The target is a type II toxin-antitoxin system RelE/ParE family toxin from Flavobacterium sp.

Target sequence: MRKVNFSETAVKNLEDIKFYLISKWAERIYENFKNKLKENINLIATNPEAFPKSDKNIFKCVLIKQITIFYRFNSTEIQILSLFDTRQNPLKINKIK

Starting minibinder sequence: NKEEEYRAIYRKIVDAFEKAEDLKEFLKKFLKISSSDLFKEFIQSADDSILNKLFDIFLYVAFEVGDEEEEDDEELNELFREFQRAFEKALAQ

A model of the two together, with the target as the first chain:
Amino acid sequence: MRKVNFSETAVKNLEDIKFYLISKWAERIYENFKNKLKENINLIATNPEAFPKSDKNIFKCVLIKQITIFYRFNSTEIQILSLFDTRQNPLKINKIK
Amino acid sequence: NKEEEYRAIYRKIVDAFEKAEDLKEFLKKFLKISSSDLFKEFIQSADDSILNKLFDIFLYVAFEVGDEEEEDDEELNELFREFQRAFEKALAQ
Repeated sequence: MRKVNFSETAVKNLEDIKFYLISKWAERIYENFKNKLKENINLIATNPEAFPKSDKNIFKCVLIKQITIFYRFNSTEIQILSLFDTRQNPLKINKIK
Repeated sequence: NKEEEYRAIYRKIVDAFEKAEDLKEFLKKFLKISSSDLFKEFIQSADDSILNKLFDIFLYVAFEVGDEEEEDDEELNELFREFQRAFEKALAQ
């Protein structure tokens, strides 16, 4: 089983999501998000080639419409690169339609 | 039959979400559905597969809204706060 690592960008994305969900919504909602994230990371680890490519050697796993897991992998590792659509700045989430 | 009633509530929520023209319309419909005692029973009795689907809708709403302080629609902001309270209250039981 490949080792899963989070980039500094992905860690910051998760921290931003946690802060938003807890401060504006509820801790229970963040817990549900975290569980969904864990489930999808486990799916990636099981078969990292099953998900669509976003770019050369970058894959994407859609968690929800607004949150996509971008990752790459090799024979030993899976690296989670980010938890947002890179074309959608987290600071502008409320500007989507 | 409670099972049929729970499925009807689930269907109403999903239909409201899919058919709403905008987020405000969905929130008004959801809050009406969520005000019933049957809704509380439904949330407490629903299996994980149903809760996950509702969770997808809830996360979609949270991320479509973003920061409410940048939204100058007071009615929409109040609907968001009521949405948050209704769902958290049901899940806290």

All structures and effects on binding described here are a model's predictions, presumably reasonable but never measured.

## Design 1: F58H

The mutation F58H replaced a phenylalanine in the binder's fourth helix that lay against target I29. The design ranked far worse than the starting one, and the model could not place it reliably on the target. Histidine is smaller and more polar, so it may have been a poor partner for that hydrophobic side chain.

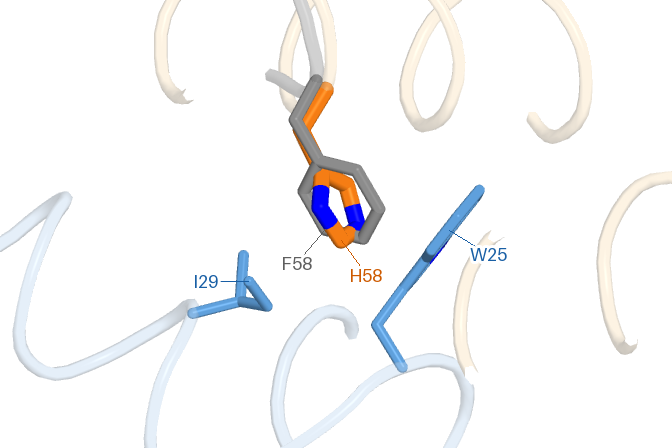
F58H, laid onto the earlier pose near target W25 and I29, with the old side chain gray, the new one orange and target residues blue. These views use one predicted model apiece and draw its polar contacts as dashes; the text follows the consensus of the predictions, so the two can differ.

## Design 2: F55I

One helical turn earlier, binder F55 rested on target I29 and N32. With F55I, predicted binding was essentially unchanged, and the starting design remained the running best. Isoleucine kept those contacts and also reached target R28, suggesting that a branched hydrophobic side chain could stand in for the ring.

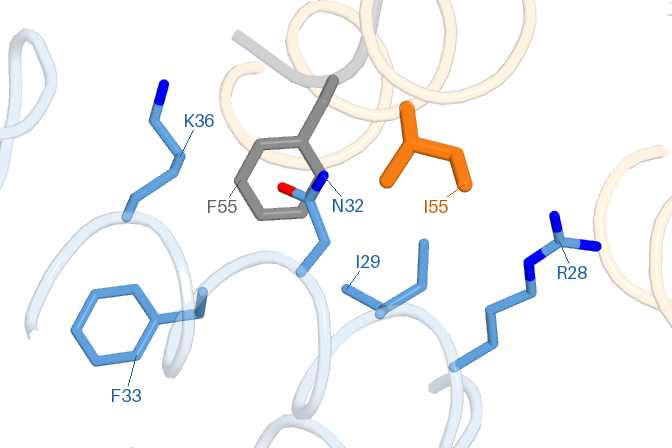
F55I beside target R28, I29, N32, F33 and K36.

## Design 3: D67L

Binder D67, further along helix 4, had no consistent contact with the target. D67L scored level with the running best and was not kept. The leucine touched target Q66 and L91, while binder F63 traded target I93 for L91. The added contacts brought no evident net benefit.

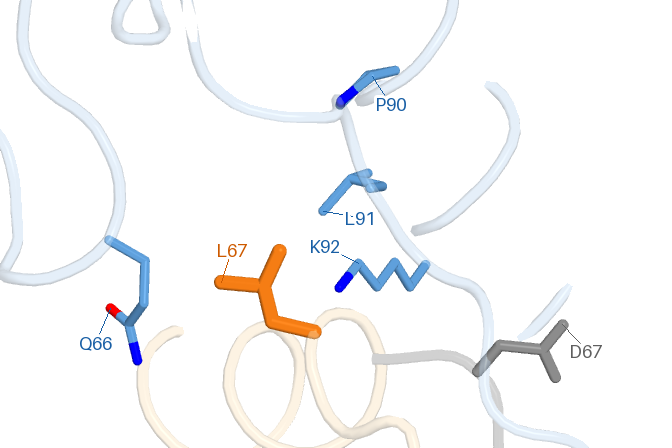
D67L near target Q66, P90, L91 and K92, with the old binder laid onto the new pose.

## Design 4: F58Y and F63M

F58Y added a hydroxyl to the ring beside target I29, and F63M replaced a ring nestled among target I17, L21, I64, Q66, I67 and I93. The pair was expected to be a far weaker binder, with no dependable pose. Either added polarity at 58 or a more flexible chain at 63 could have disturbed the hydrophobic packing.

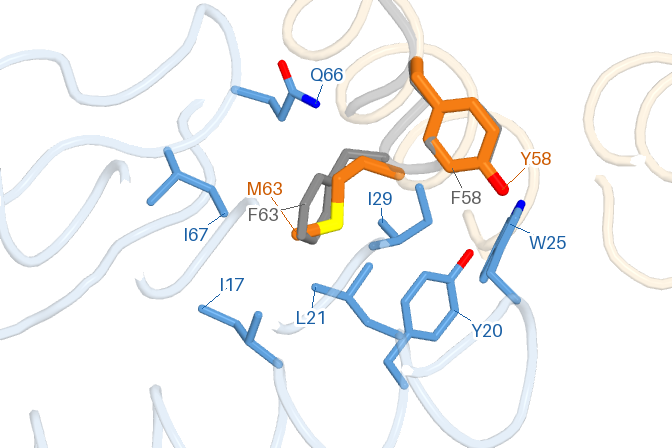
F58Y and F63M among target I17, Y20, L21, W25, I29, Q66 and I67.

## Design 5: A62Y

Binder A62 sat against target W25 and hydrogen-bonded through its backbone to target Y20. A62Y scored far below the running best, and its placement was uncertain. Where a methyl group and the backbone already reach the target, there is probably little room for a tyrosine.

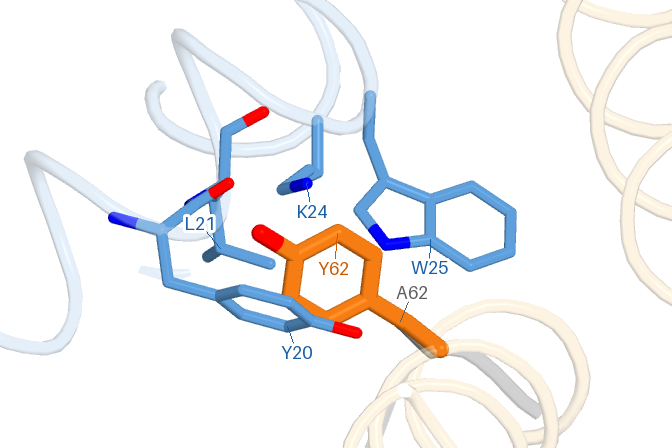
A62Y laid onto the earlier pose, near target Y20, L21, K24 and W25.

## Design 6: D56Y

The mutation D56Y replaced the binder aspartate that formed a salt bridge with target K36. Predicted binding was much weaker, and no convincing complex emerged. The lost negative charge, the added bulk or both may have been responsible.

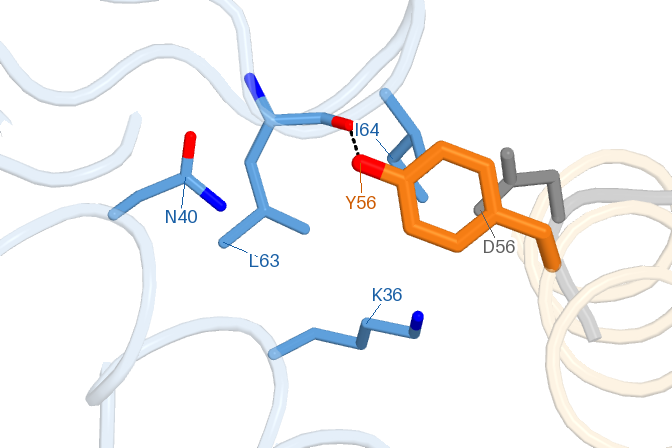
D56Y with target K36, N40, L63 and I64.

## Design 7: D56E and E64L

D56E lengthened the acid paired with target K36, while E64L removed the acid paired with target K65. This design ranked far worse, and the model settled on no clear binding mode. Leucine cannot form a salt bridge, which made E64L the likelier cause, although the pair did not isolate it.

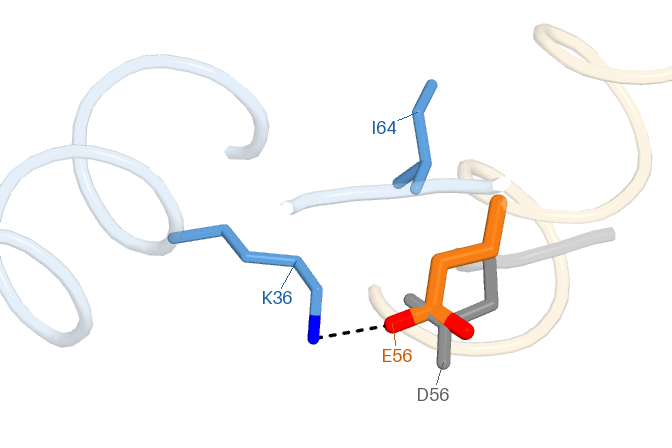
D56E beside target K36 and I64.

## Design 8: L59P and D67G

L59P replaced a binder leucine packed against target L21, F33 and I64, and D67G removed a side chain with no stable target contact. The design was predicted to bind far more weakly and could not be positioned with confidence. Proline lacks the amide hydrogen needed within a helix, and glycine makes the backbone flexible, so either may have unsettled helix 4.

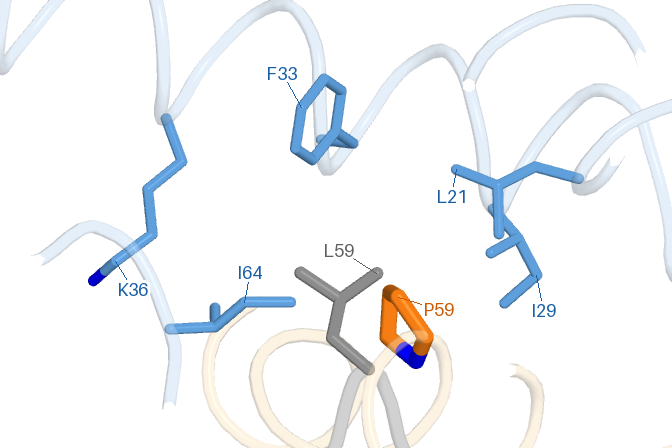
L59P among target L21, I29, F33, K36 and I64.

## Design 9: F63H and F83Y

F63H altered the binder ring in the largely hydrophobic patch around target L21, I64 and I67. F83Y altered a ring on helix 5 that leaned on target W25. Together they scored far below the running best, without a trustworthy pose. Both put polar atoms against nonpolar surfaces, a plausible cost that could not be assigned to either alone.

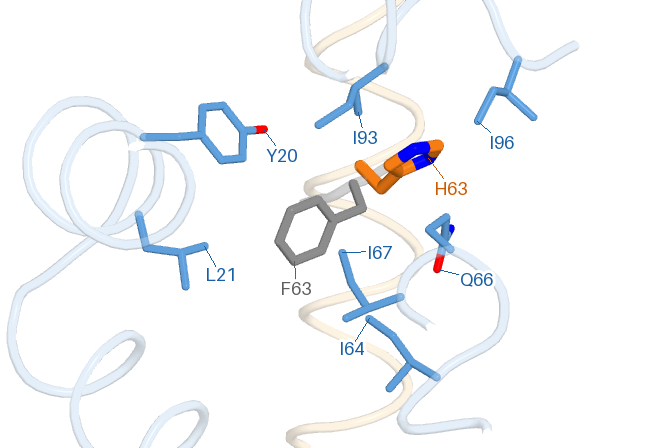
F63H laid onto the earlier pose, amid target Y20, L21, I64, Q66, I67, I93 and I96.

## Design 10: Q84R

On helix 5, binder Q84 touched target W25 and hydrogen-bonded to the backbone of target K24. Q84R ranked better and became the running best. Arginine kept the hydrogen bond and lay along K24 instead of W25. The pose shifted, and binder D56 now also packed against target K36. Arginine's long reach and hydrogen-bond donors may have suited the exposed backbone at K24.

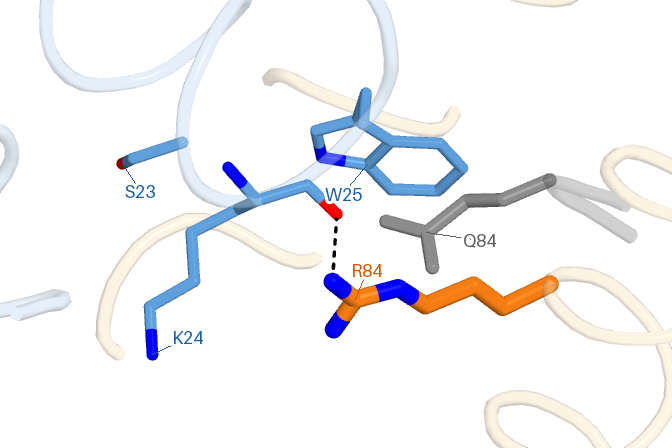
Q84R beside target S23, K24 and W25.

## Design 11: S34G and L59I

S34G changed a residue in the binder's helix 2 with no lasting target contact, and L59I reshaped the side chain then touching target L21 and F33. Predicted binding was weaker, so both were dropped. In a shifted pose, I59 kept F33 but exchanged L21 for I29 and N32. Target W25 lost binder V65 and gained F80, while binder E70 packed against target K95. Isoleucine's branch near the backbone may have fitted less well, or glycine may have loosened helix 2.

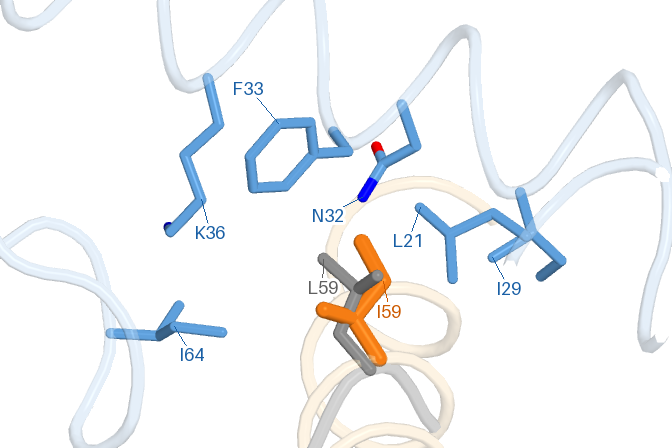
L59I with target L21, I29, N32, F33, K36 and I64.

## Design 12: N52S and F55Y

N52S shortened a binder residue that only grazed target N32, and F55Y added a hydroxyl to the ring on target R28, I29 and N32. The design ranked about the same and was set aside. Tyrosine kept the packing and hydrogen-bonded to R28, while serine still brushed N32. As the pose moved, binder F87 met target A26, and the backbone of binder L91 bonded to R28. New hydrogen bonds may gain little when they merely replace bonds to water.

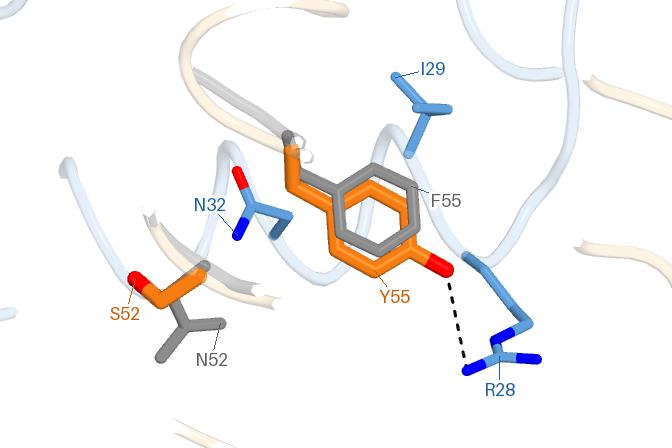
F55Y and N52S near target R28, I29 and N32.

## Design 13: D67W

D67W put a large aromatic ring where the binder's aspartate still had no regular partner. The design scored on a par with the running best, which stayed in place. The pose shifted and tryptophan touched target P90, but as with leucine, extra hydrophobic contact here seemed to add little.

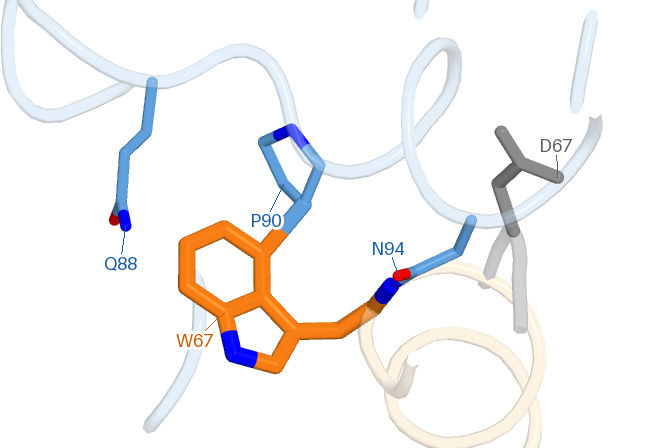
D67W near target Q88, P90 and N94, with the old binder laid onto the new pose.

## Design 14: F63L and E68R

F63L shrank the binder side chain then contacting target I17, F33, I64, Q66 and I67. E68R reversed the charge of a residue that made no steady contact. The design was predicted to bind far more tightly, and both mutations entered the running best.

Binder L63 retained I64, Q66 and I67, while R68 sat near the like-charged target K65, so their own contacts did not explain the gain. The pose shifted, however, adding hydrogen bonds from binder N52 to target R28 and from binder D56 to target N32, and restoring the salt bridge between binder E64 and K65. The smaller leucine may have let the helix seat better, but neither mutation was tried alone.

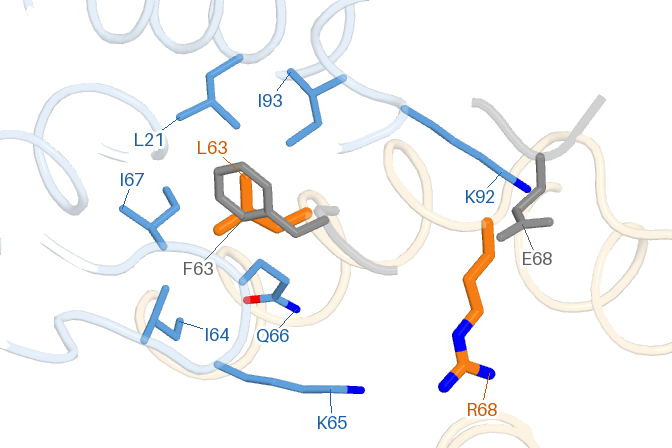
F63L and E68R with target L21, I64, K65, Q66, I67, K92 and I93.

## Design 15: E64S

Binder E64 now paired with target K65, and both packed against and hydrogen-bonded to target Q66. E64S was expected to be a weaker binder and was discarded. Serine kept the hydrogen bond but lost the salt bridge and the packing, suggesting that glutamate's charge and length mattered.

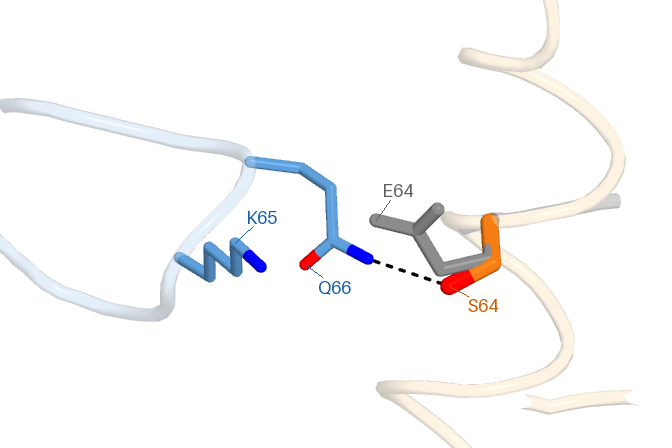
E64S beside target K65 and Q66.

## Design 16: V65L

V65L enlarged a binder side chain resting on target W25. It scored below the running best. Leucine touched the same tryptophan, so the contacts offered no explanation, though the more compact valine may have matched the space better.

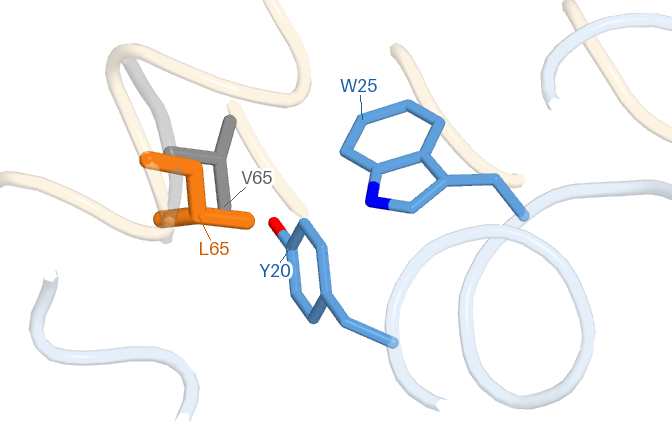
V65L next to target Y20 and W25.

## Design 17: D56E and R68K

D56E lengthened the binder acid that bonded to target N32 and K36, and R68K exchanged the positive residue near target K65 for another. Predicted binding hardly changed, and neither was kept. E56 held the K36 salt bridge but lost N32, which instead bonded to the backbone of binder N52. K68 stayed near K65. Glutamate's apparent acceptability here pointed further toward E64L in design 7, although the surrounding sequence had since changed.

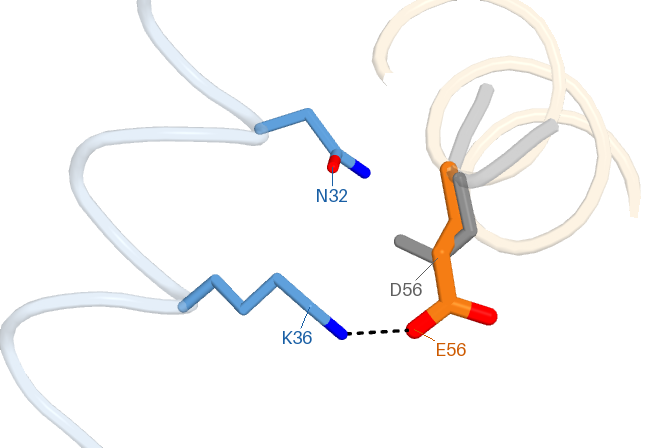
D56E with target N32 and K36.

## Design 18: L51E and A62L

L51E put a charge on a binder residue that just skimmed target R28, and A62L enlarged the alanine against target Y20 and W25. The design ranked far worse, with no reliable docking. Crowding at 62 would fit both this result and A62Y, though L51E could also have contributed.

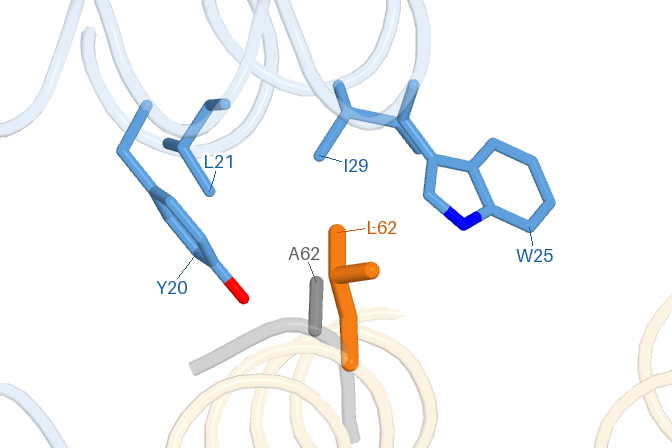
A62L among target Y20, L21, W25 and I29.

## Design 19: D67E and F87L

D67E extended a binder aspartate that by now touched target L91, and F87L trimmed a helix 5 ring lying on target W25, A26 and I29. Predicted binding was stronger, and both were carried forward. E67 packed on target Q66 and made a backbone hydrogen bond with target K92, while L87 touched only W25. Better reach at 67 or an easier fit at 87 could have been responsible.

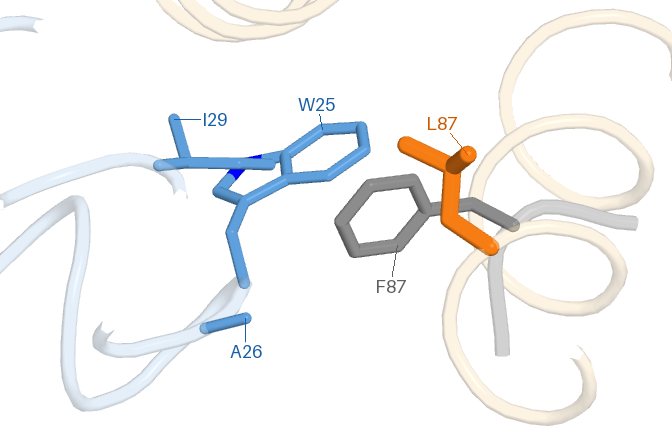
F87L beside target W25, A26 and I29.

## The final design

Design 19 was the best overall. Carrying Q84R, F63L, E68R, D67E and F87L, it ranked far better than the start and had a confidently predicted interface.

Final sequence: NKEEEYRAIYRKIVDAFEKAEDLKEFLKKFLKISSSDLFKEFIQSADDSILNKLFDIFLYVALEVGEREEEDDEELNELFREFRRALEKALAQ

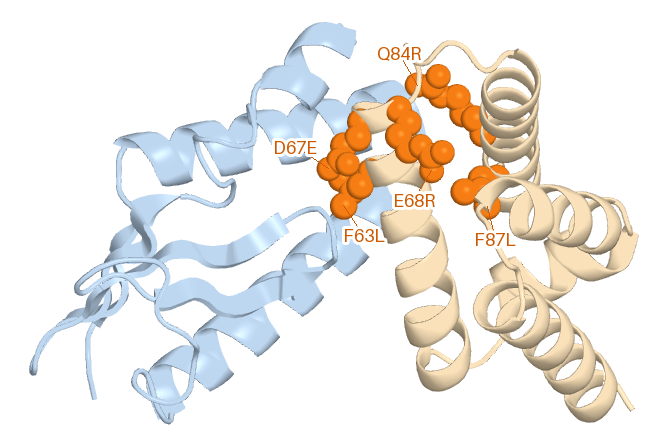
The final complex, with the target pale blue, the binder pale orange and side chains that differ from the start as orange spheres.

## What this target wants

The predictions favor a binder whose helix 4 presents hydrophobic side chains of well-matched size. Leucine at 59 met target L21, I29, F33 and I64, and leucine at 63 met target Q66 and I67. Binder Y60 lay along target K65 and Q66, and F58 appeared worth retaining. Position 55 was more forgiving, accepting phenylalanine, isoleucine or tyrosine.

Around target W25, the modelled interface used compact A62 and V65 together with F83, R84 and L87 from helix 5. The backbones of binder A62 and G66 bonded to target Y20. Arginine at 84 was the only single mutation to improve predicted binding. The predictions also favor acids facing the target's lysines: aspartate or glutamate at 56 for K36, and glutamate at 64 for K65.

They argue against bulk at 62 and 65, tyrosine at 56, histidine at 58 and loss of the acid at 64. Less certainly, because they came in pairs, histidine at 63 and proline or isoleucine at 59 were also disfavored. Hydrophobic additions at 67 brought no predicted gain, while both improving pairs included a phenylalanine-to-leucine mutation, suggesting that fit matters more here than sheer size.